# Side-chain swaps in a minibinder against a SpoU methylase

The target is a SpoU rRNA methylase family protein from Psychroflexus: MSQQLEHHQVGHIPTKAKLTLVIPELSSPANLGSIFRIADAFGVQCIFLTENVQQLMQSNRFKRTSRSTEQYLSTKQYSSTEDLLKQLQDSGSHLVALELTNKSQDISTYHFKNPNMALIIGHEKIGLSEDILEQIETHLHINMYGNNSSLNVAQCLGIGLYEISKQSNA

The starting design is an 80-residue minibinder: DEEDEEEREAELYRLLYFLKYYFGLSDEQFEAVMRAFERAMARFEDSDEVDEEDREVFFLTFLIRLILYAYRRQLREREQ

In silico complex, binder last:
């Protein structure tokens, strides 16, 4: 029936499902703005930010790329990524890192089974620290044909959320 | 420098073609995306007040629009 809804009304995540983002470190306000825009479009319920990352939201570059989506998204500041990931895991969230690692799998062939997911995204240049990665059970990467991707973090998130959305309606 | 700009632009076109394959866009759909990109680029290049940060934001924003286009197409196909 409803083929076109208002942008902020299009959240087709199951009522008991949760999709959250965790951003421990990030340098570019423009990247954060793009992350917010994508998160809103895909119906992410909450974005966890450290204080340093949240400060990027004051930048004009953030505001230009986010297109006001920060008004529709729940954000929560946190101080310890290690403690937050434990809390999310204890509450039933499947922890997923979007990062190429020695154990990562191609996201296009990965089967998502838990509707509650926390996506952890790393810094543009250095990724996620080894200590953080050791806490995360699932590492996924995006495989590009013939080219090692230099996709920026927001593009990786967009592709990741696209793959999750594709499977959630299968 | 213009050589750096040409290299960066060429990399962007390669990324757009990669995303065409990744999202399974038809040739017609991709042509529509490319026309929109070229119009936006032309207006951007004609502007006298563009700095390096504005250029970075422009390219990032357009790539995000492509990702959102693919997502909205996915939603429409499921509604039908």
């Amino acid at each position: 029936m409803s083929q076109q809804l208002e942008h902020h009304q299009v959240g087709h995540i199951p009522t008991k499902a949760k999709l959250t983002l965790v951003i421990p470190e990030l340098s570019s306000p423009a990247n954060l703005g793009s992350i917010f825009r994508i998160a809103d479009a895909f119906g992410v319920q909450c974005i966890f930010l450290t204080e340093n990352v949240q400060q990027l939201m004051q930048s004009n570059r953030f505001k230009r790329t986010s297109r006001s989506t920060e008004q529709y998204l729940s954000t929560k500041q946190y101080s310890s990524t290690e403690d937050l990931l434990k809390q999310l895991q204890d509450s039933g969230s499947h922890l997923v890192a979007l990062e190429l690692t020695n154990k990562s799998q191609d996201i296009s062939t990965y089967h998502f089974k838990n509707p509650n997911m926390a996506l952890i995204i790393g810094h543009e240049k250095i990724g996620l620290s080894e200590d953080i990665l050791e806490q995360i059970e699932t590492h996924l990467h995006i495989n590009m044909y013939g080219n090692n991707s230099s996709l920026n973090v927001a593009q990786c998130l967009g592709i990741g959320l696209y793959e999750i959305s594709k499977q959630s309606n299968a | 420098d213009e050589e750096d700009e040409e290299e960066r632009e060429a990399e962007l076109y390669r990324l757009l073609y990669f995303l065409k394959y990744y999202f399974g866009l038809s040739d017609e759909q991709f042509e529509a995306v490319m026309r929109a990109f070229e119009r936006a680029m032309a207006r951007f290049e004609d502007s006298d007040e563009v700095d390096e940060e504005d250029r970075e934001v422009f390219f990032l924003t357009f790539l995000i629009r492509l990702i959102l286009y693919a997502y909205r197409r996915q939603l429409r196909e499921r509604e039908q």

The binder meets the target with helices 1 and 3. Helix 1 lies against target Met144, Leu151, Ile159 and Tyr162. Helix 3 runs from a basic patch around target Arg61 and Arg64, across a largely apolar surface formed by Ile38, Phe42 and Gly158, to target Ser165 and Lys166.

Nothing here has been assayed: structures and binding outcomes alike are model predictions. Each mutant carries swaps in the binder and is compared with its parent, the current lead, which at first is the starting design.

## 1. Glu53→Gln

Following Glu53→Gln, the binder is predicted to bind less tightly. Glu53, on helix 3, rests against target Arg61 and forms a salt bridge with it. Glutamine keeps the size but drops the charge, so the lost pairing is a plausible cause, although the mutant cannot be placed reliably on the target.

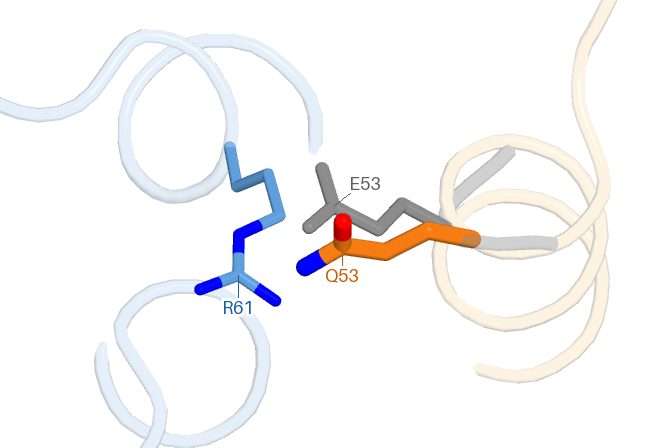
Glu53→Gln overlaid on the earlier pose beside target Arg61, with the old side chain gray, the new one orange and target residues blue. The close-ups each come from a single predicted structure, whose polar contacts are dashed; some don't hold up in repeat predictions, and the text doesn't count them.

## 2. Ile67→Leu

For Ile67→Leu, the computed verdict is unfavorable. Ile67 sits midway along helix 3, against target Gln155 and Gly158. Packing over a glycine brings a side chain close to the backbone, where moving a branch could spoil the fit. The mutant's pose is too uncertain to confirm this.

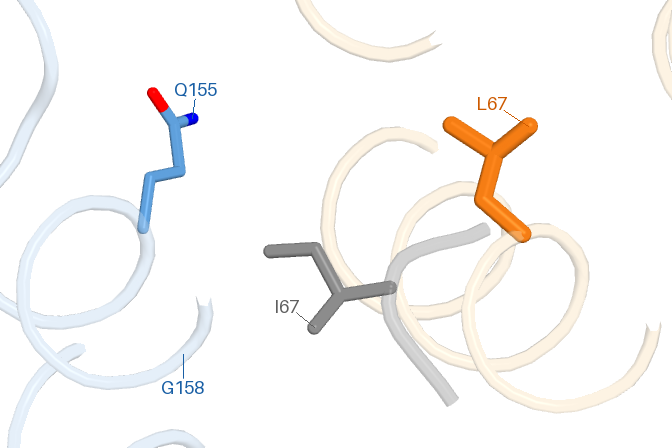
Ile67→Leu overlaid on the earlier pose, with target Gln155 and Gly158.

## 3. Val57→Asp + Leu63→Val + Leu75→Met

With Val57→Asp + Leu63→Val + Leu75→Met, the modelled hold on the target tightens, and this becomes the current lead. Along helix 3, position 57 still touches target Thr65, position 63 still meets target Gln155, and position 75 still lacks a steady partner.

The binder shifts, however, bringing Phe18 onto target Asn147, Ile67 onto target Phe42 and Leu68 onto target Ile13, while Gln74 and Arg78 give up some contacts. Aspartate may suit the nearby arginines, but no single swap can take the credit.

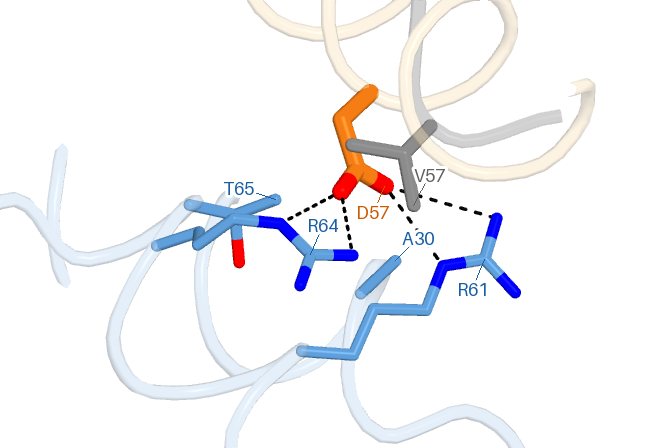
Val57→Asp among target Ala30, Arg61, Arg64 and Thr65.

## 4. Ile67→Arg + Arg78→Tyr

The prediction for Ile67→Arg + Arg78→Tyr is greatly reduced binding, with no trustworthy pose. In the lead, Ile67 covers target Phe42 and Gly158, and Arg78 touches target Ala170. Burying a long, charged side chain on the apolar surface under position 67 is probably costly, though the tyrosine may contribute.

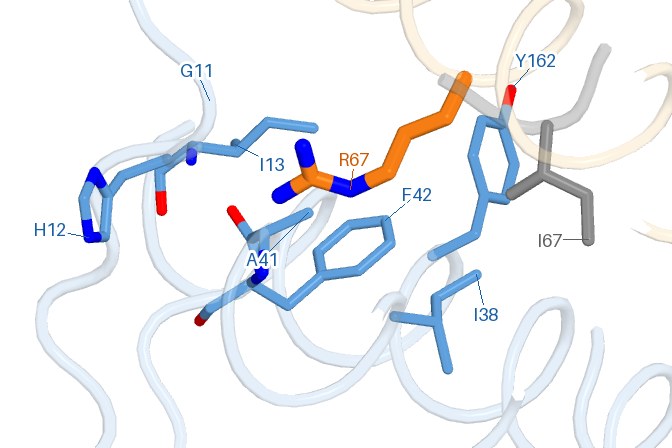
Ile67→Arg overlaid on the earlier pose, near target Ile13, Ile38, Ala41, Phe42 and Tyr162.

## 5. Ile67→Leu

With Ile67→Leu, now in the shifted binder, the mutant is expected to rank below the current lead. Leucine keeps target Gly158 but loses target Phe42, as does the binder's neighboring Leu68. New contacts along helix 1 do not compensate. Since the two side chains are isomers, shape seems to matter here beyond hydrophobicity.

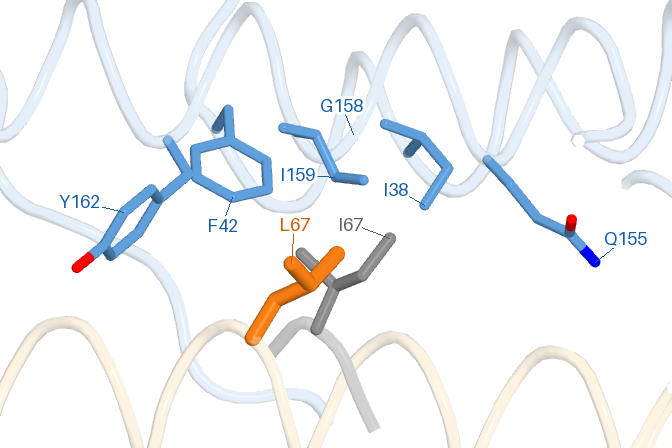
Ile67→Leu amid target Ile38, Phe42, Gly158 and Ile159.

## 6. Leu60→Glu

Following Leu60→Glu, the binder is predicted to bind more tightly, and the swap is carried forward. Leu60 only grazes a polar patch of target Asn31, Ser34, Asn152 and Gln155, whereas glutamate hydrogen-bonds to that Asn152. A carboxylate probably suits these amides better than a hydrocarbon does. Nearby packing also adjusts: Ile64 gains target Ala154, and Ile67 leaves target Phe42.

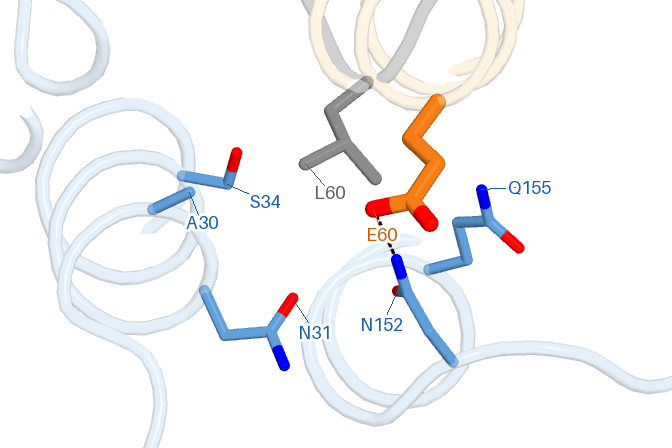
Leu60→Glu facing target Asn31, Ser34, Asn152 and Gln155.

## 7. Glu11→Ala + Tyr22→Met + Ala70→Ile

For Glu11→Ala + Tyr22→Met + Ala70→Ile, the computed verdict is strongly unfavorable. On helix 1, position 11 loses its packing and backbone hydrogen bond with target Ser149. Met22 still reaches target Ile159 but cannot replace the tyrosine's hydrogen bond to target Glu163. Ile70 meets target Tyr162, as alanine did. Either the lost polar contacts or the added bulk could be responsible.

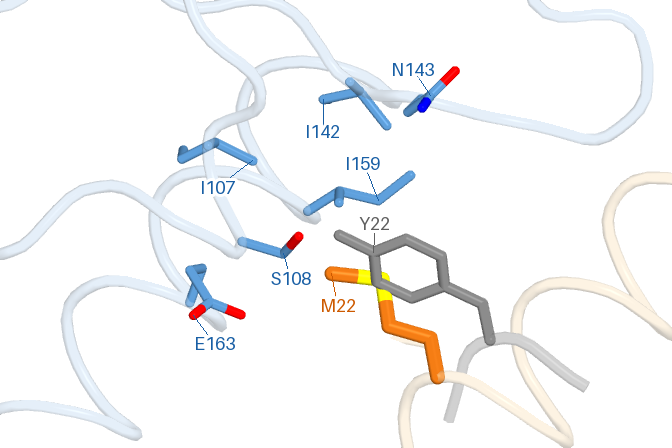
Tyr22→Met near target Ile142, Ile159 and Glu163.

## 8. Glu5→Val + Thr61→Asp

With Glu5→Val + Thr61→Asp, the predicted grip tightens, and both swaps enter the current lead. Thr61 merely brushes target Ser34, but aspartate at this helix 3 position forms salt bridges with target Arg37 and Arg67. Arg78 also regains a hydrogen bond to the backbone of target Ser165. Position 5 has no steady contact before or after, so charge pairing is the likelier explanation, though it is not tested alone.

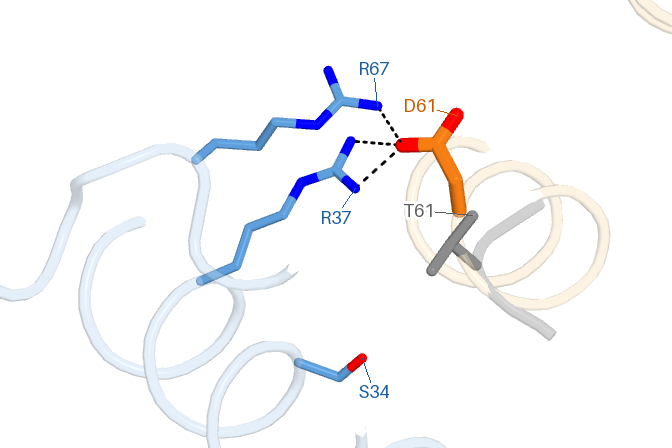
Thr61→Asp with target Ser34, Arg37 and Arg67.

## 9. Gln74→Ala

The modelled verdict on Gln74→Ala is essentially unchanged binding, so the lead keeps glutamine. Gln74 lies against target Tyr162 and Lys166, which alanine hardly reaches. Arg78 loses its hydrogen bond, while Asp54 and Asp57 pair with target Arg64. Either the glutamine contributes little or these changes offset one another.

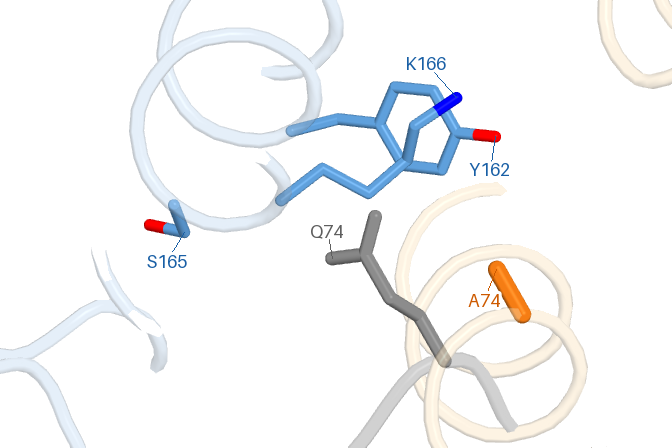
Gln74→Ala beside target Tyr162, Ser165 and Lys166.

## 10. Ile64→Leu + Ile67→Leu

With Ile64→Leu + Ile67→Leu, the binder is expected to fall below the current lead. Leu64 retains target Ser34, Arg37 and Ile38, and Leu67 adds target Phe42 and Ile159 to Gly158. Yet Leu19 comes off target Ile159, and Ala70 off target Tyr162. Leucine at 67 fares poorly even when it reaches that phenylalanine, which suggests a problem of overall fit.

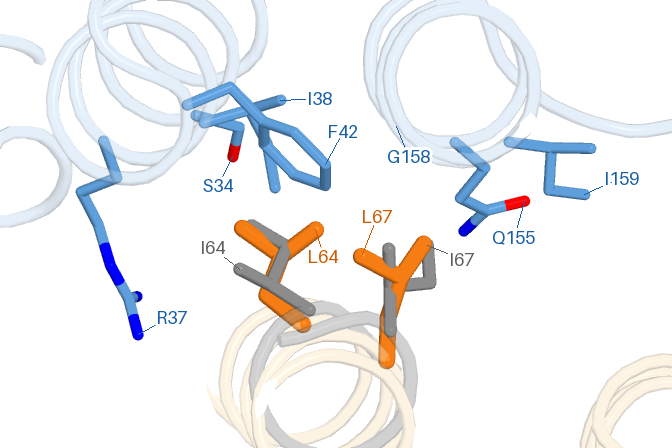
Ile64→Leu and Ile67→Leu against target Arg37, Ile38, Phe42, Gly158 and Ile159.

## 11. Phe23→Leu + Ile67→Leu + Glu79→Ala

Following Phe23→Leu + Ile67→Leu + Glu79→Ala, predicted binding weakens. Leu23 stays on target Tyr162, Leu67 touches target Gly158 and Ile159, and position 79 loses only a glancing contact with target Ile13. Ala70 and Arg78 again lose their partners. Earlier mutants make Leu67 a suspect, without clearing the other swaps.

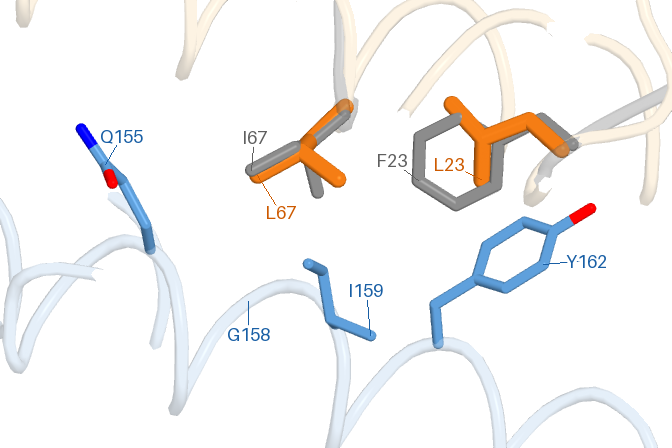
Ile67→Leu and Phe23→Leu with target Gln155, Gly158, Ile159 and Tyr162.

## 12. Phe23→Leu

Taking Phe23→Leu alone, the computed verdict is unfavorable. This helix 1 residue still packs against target Tyr162 and even adds a backbone hydrogen bond to it, so the contacts do not explain the decline. An aromatic ring may simply match the tyrosine better than the smaller leucine does.

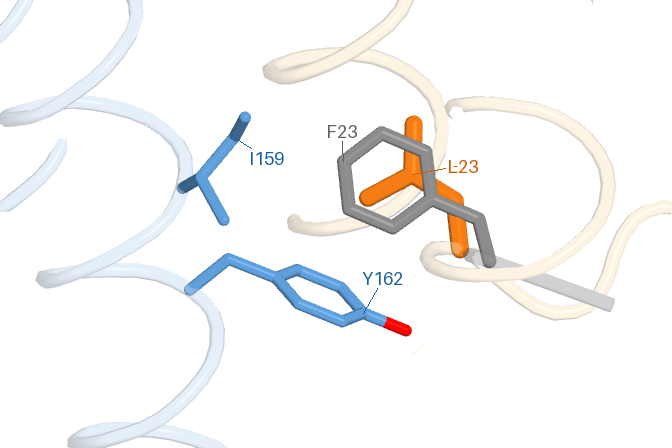
Phe23→Leu next to target Ile159 and Tyr162.

## 13. Leu68→Met + Ala70→Gly

With Leu68→Met + Ala70→Gly, the modelled hold loosens. Leu68 spans target Ala41 and Phe42, while methionine keeps only the alanine. Gly70 lacks the methyl group that rested on target Tyr162, and glycine also tends to destabilize helices. Both swaps thin the local packing, so either could account for the result.

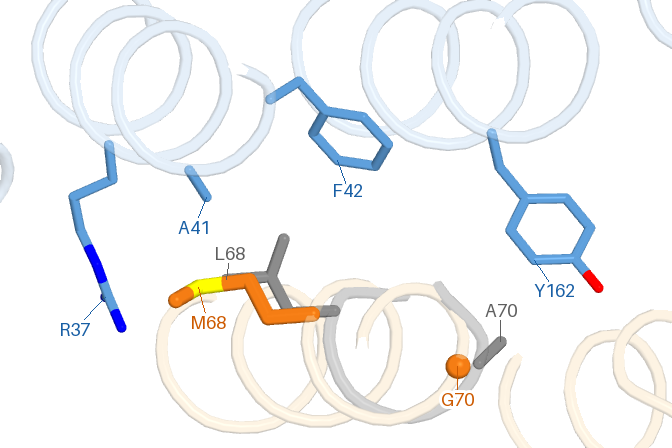
Leu68→Met and Ala70→Gly with target Arg37, Ala41, Phe42 and Tyr162.

## 14. Leu15→Val + Ile64→Leu + Gln74→Ala

With Leu15→Val + Ile64→Leu + Gln74→Ala, the mutant is predicted to rank alongside the current lead, which stays. The pose shifts, and Val15 settles on target Leu151, which Leu15 only skimmed. Leu64 keeps target Ser34 and Ile38 but releases Arg37, and Ala74 retains only target Lys166. Salt bridges from Asp54 and Asp57 to target Arg64 may compensate. Leucine thus seems tolerable at 64, at least in this company.

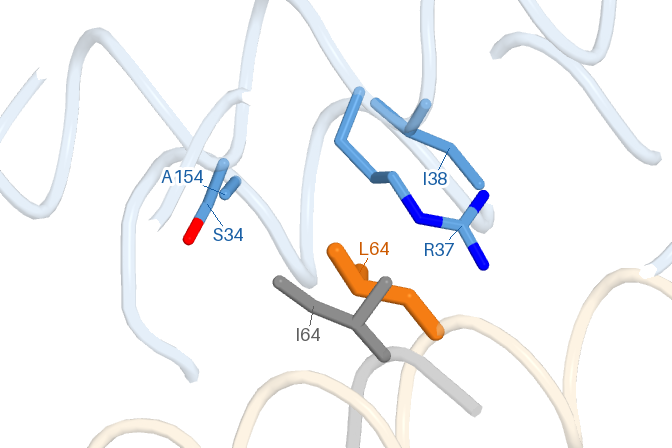
Ile64→Leu among target Ser34, Arg37, Ile38 and Ala154.

## 15. Glu11→Lys + Leu15→Phe

The prediction for Glu11→Lys + Leu15→Phe is reduced binding. Position 11 scarcely meets target Ser149 with either charge. Phe15 makes fuller contact than leucine with target Ser149, Leu151 and Gln155, but Leu19, one turn along, loses target Ile159. The ring may prop helix 1 away, although the charge reversal could matter too.

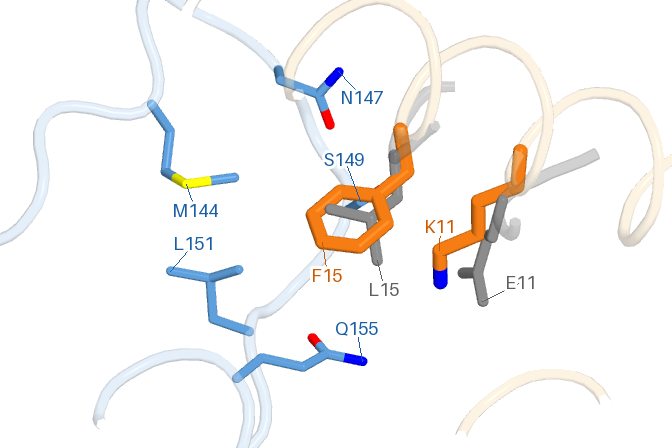
Leu15→Phe and Glu11→Lys near target Met144, Ser149, Leu151 and Gln155.

## 16. Glu53→Met + Asp61→Ile + Arg78→Asn

Following Glu53→Met + Asp61→Ile + Arg78→Asn, the binder is expected to bind less tightly. Met53 gives up the salt bridge to target Arg61. Ile61 leans on target Arg37 but cannot pair with it or with target Arg67, and Asn78 loses the bond to target Ser165. This fits a need for acids opposite the arginines, though the effects cannot be separated.

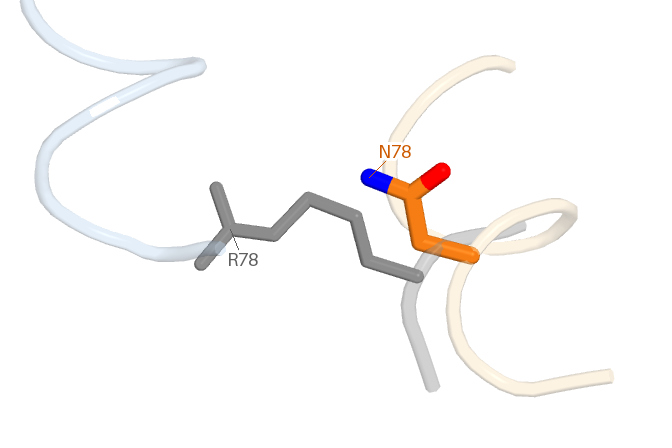
Arg78→Asn with the old binder overlaid on the new pose and no target residue near enough to draw.

## 17. Tyr21→Arg

For Tyr21→Arg, the computed verdict is neutral, and the swap is not kept. Tyr21, on helix 1, has no steady partner, and arginine only just reaches target Asn147. The position appears to lie at the rim, where neither side chain contributes much.

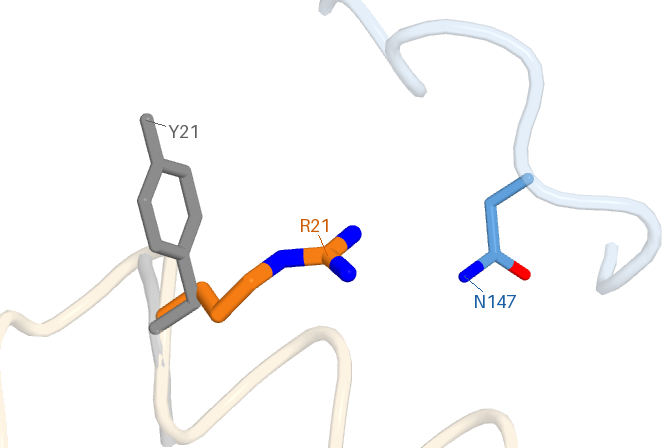
Tyr21→Arg near target Asn147.

## 18. Leu15→Tyr + Arg78→Thr + Glu79→Phe

With Leu15→Tyr + Arg78→Thr + Glu79→Phe, the predicted hold loosens sharply. Where leucine made only light contact, Tyr15 packs against target Met144, Leu151 and Gln155, hydrogen-bonding to the last. Phe79 settles on target Ile13, and Thr78 trades the bond to target Ser165 for contact with target Asn169. These mostly added contacts do not explain so large a drop; crowding at 15 and the loss of Arg78 are both candidates.

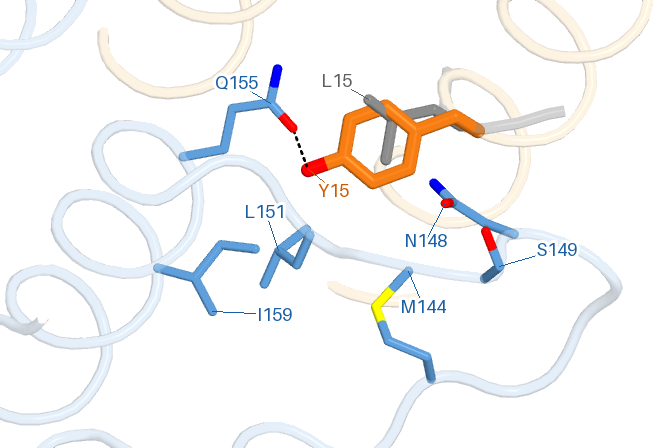
Leu15→Tyr among target Met144, Ser149, Leu151 and Gln155.

## The resulting design

The best design overall is mutant 8: DEEDVEEREAELYRLLYFLKYYFGLSDEQFEAVMRAFERAMARFEDSDEVDEEDREDFFEDFVIRLILYAYRRQMREREQ

It carries Glu5→Val + Val57→Asp + Leu60→Glu + Thr61→Asp + Leu63→Val + Leu75→Met. It is predicted to bind far better than the starting design, with a confidently modelled interface.

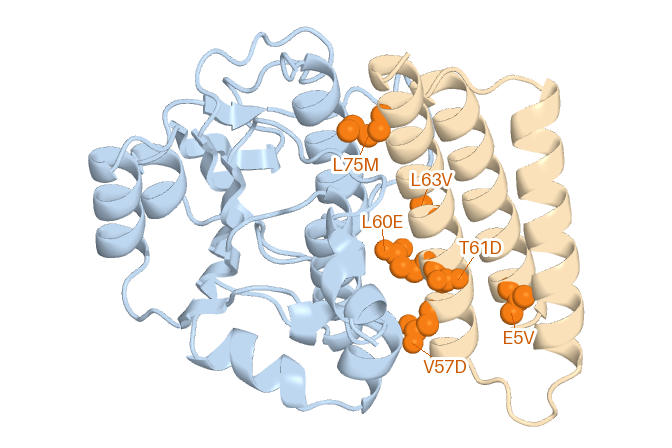
The final complex, with the target pale blue, the binder pale orange and side chains that differ from the start as orange spheres.

## What this target wants

The predictions favor acidic side chains along the early part of helix 3. In the final model, Glu53 and Asp57 pair with target Arg61, Asp61 pairs with target Arg37 and Arg67, and Glu60 hydrogen-bonds to target Asn152 and Gln155.

Further along, they favor well-fitted apolar residues: Ile64 on target Ile38, Leu68 and Tyr71 on target Phe42, Ala70 on target Tyr162 and, most clearly, isoleucine at 67 over target Gly158. On helix 1, they prefer phenylalanine to leucine at 23, against target Tyr162, and probably tyrosine at 22, bonded to target Glu163. Binder positions 21 and 74 tolerate the swaps tried.

The predictions argue against neutralizing Glu53 or putting leucine at 67. Less certainly, because those swaps came in combinations, they disfavor arginine at 67, aromatics at 15, glycine at 70 and replacing Asp61 or Arg78. Extra contact at one position often comes with losses elsewhere, so each swap is best judged across the whole interface.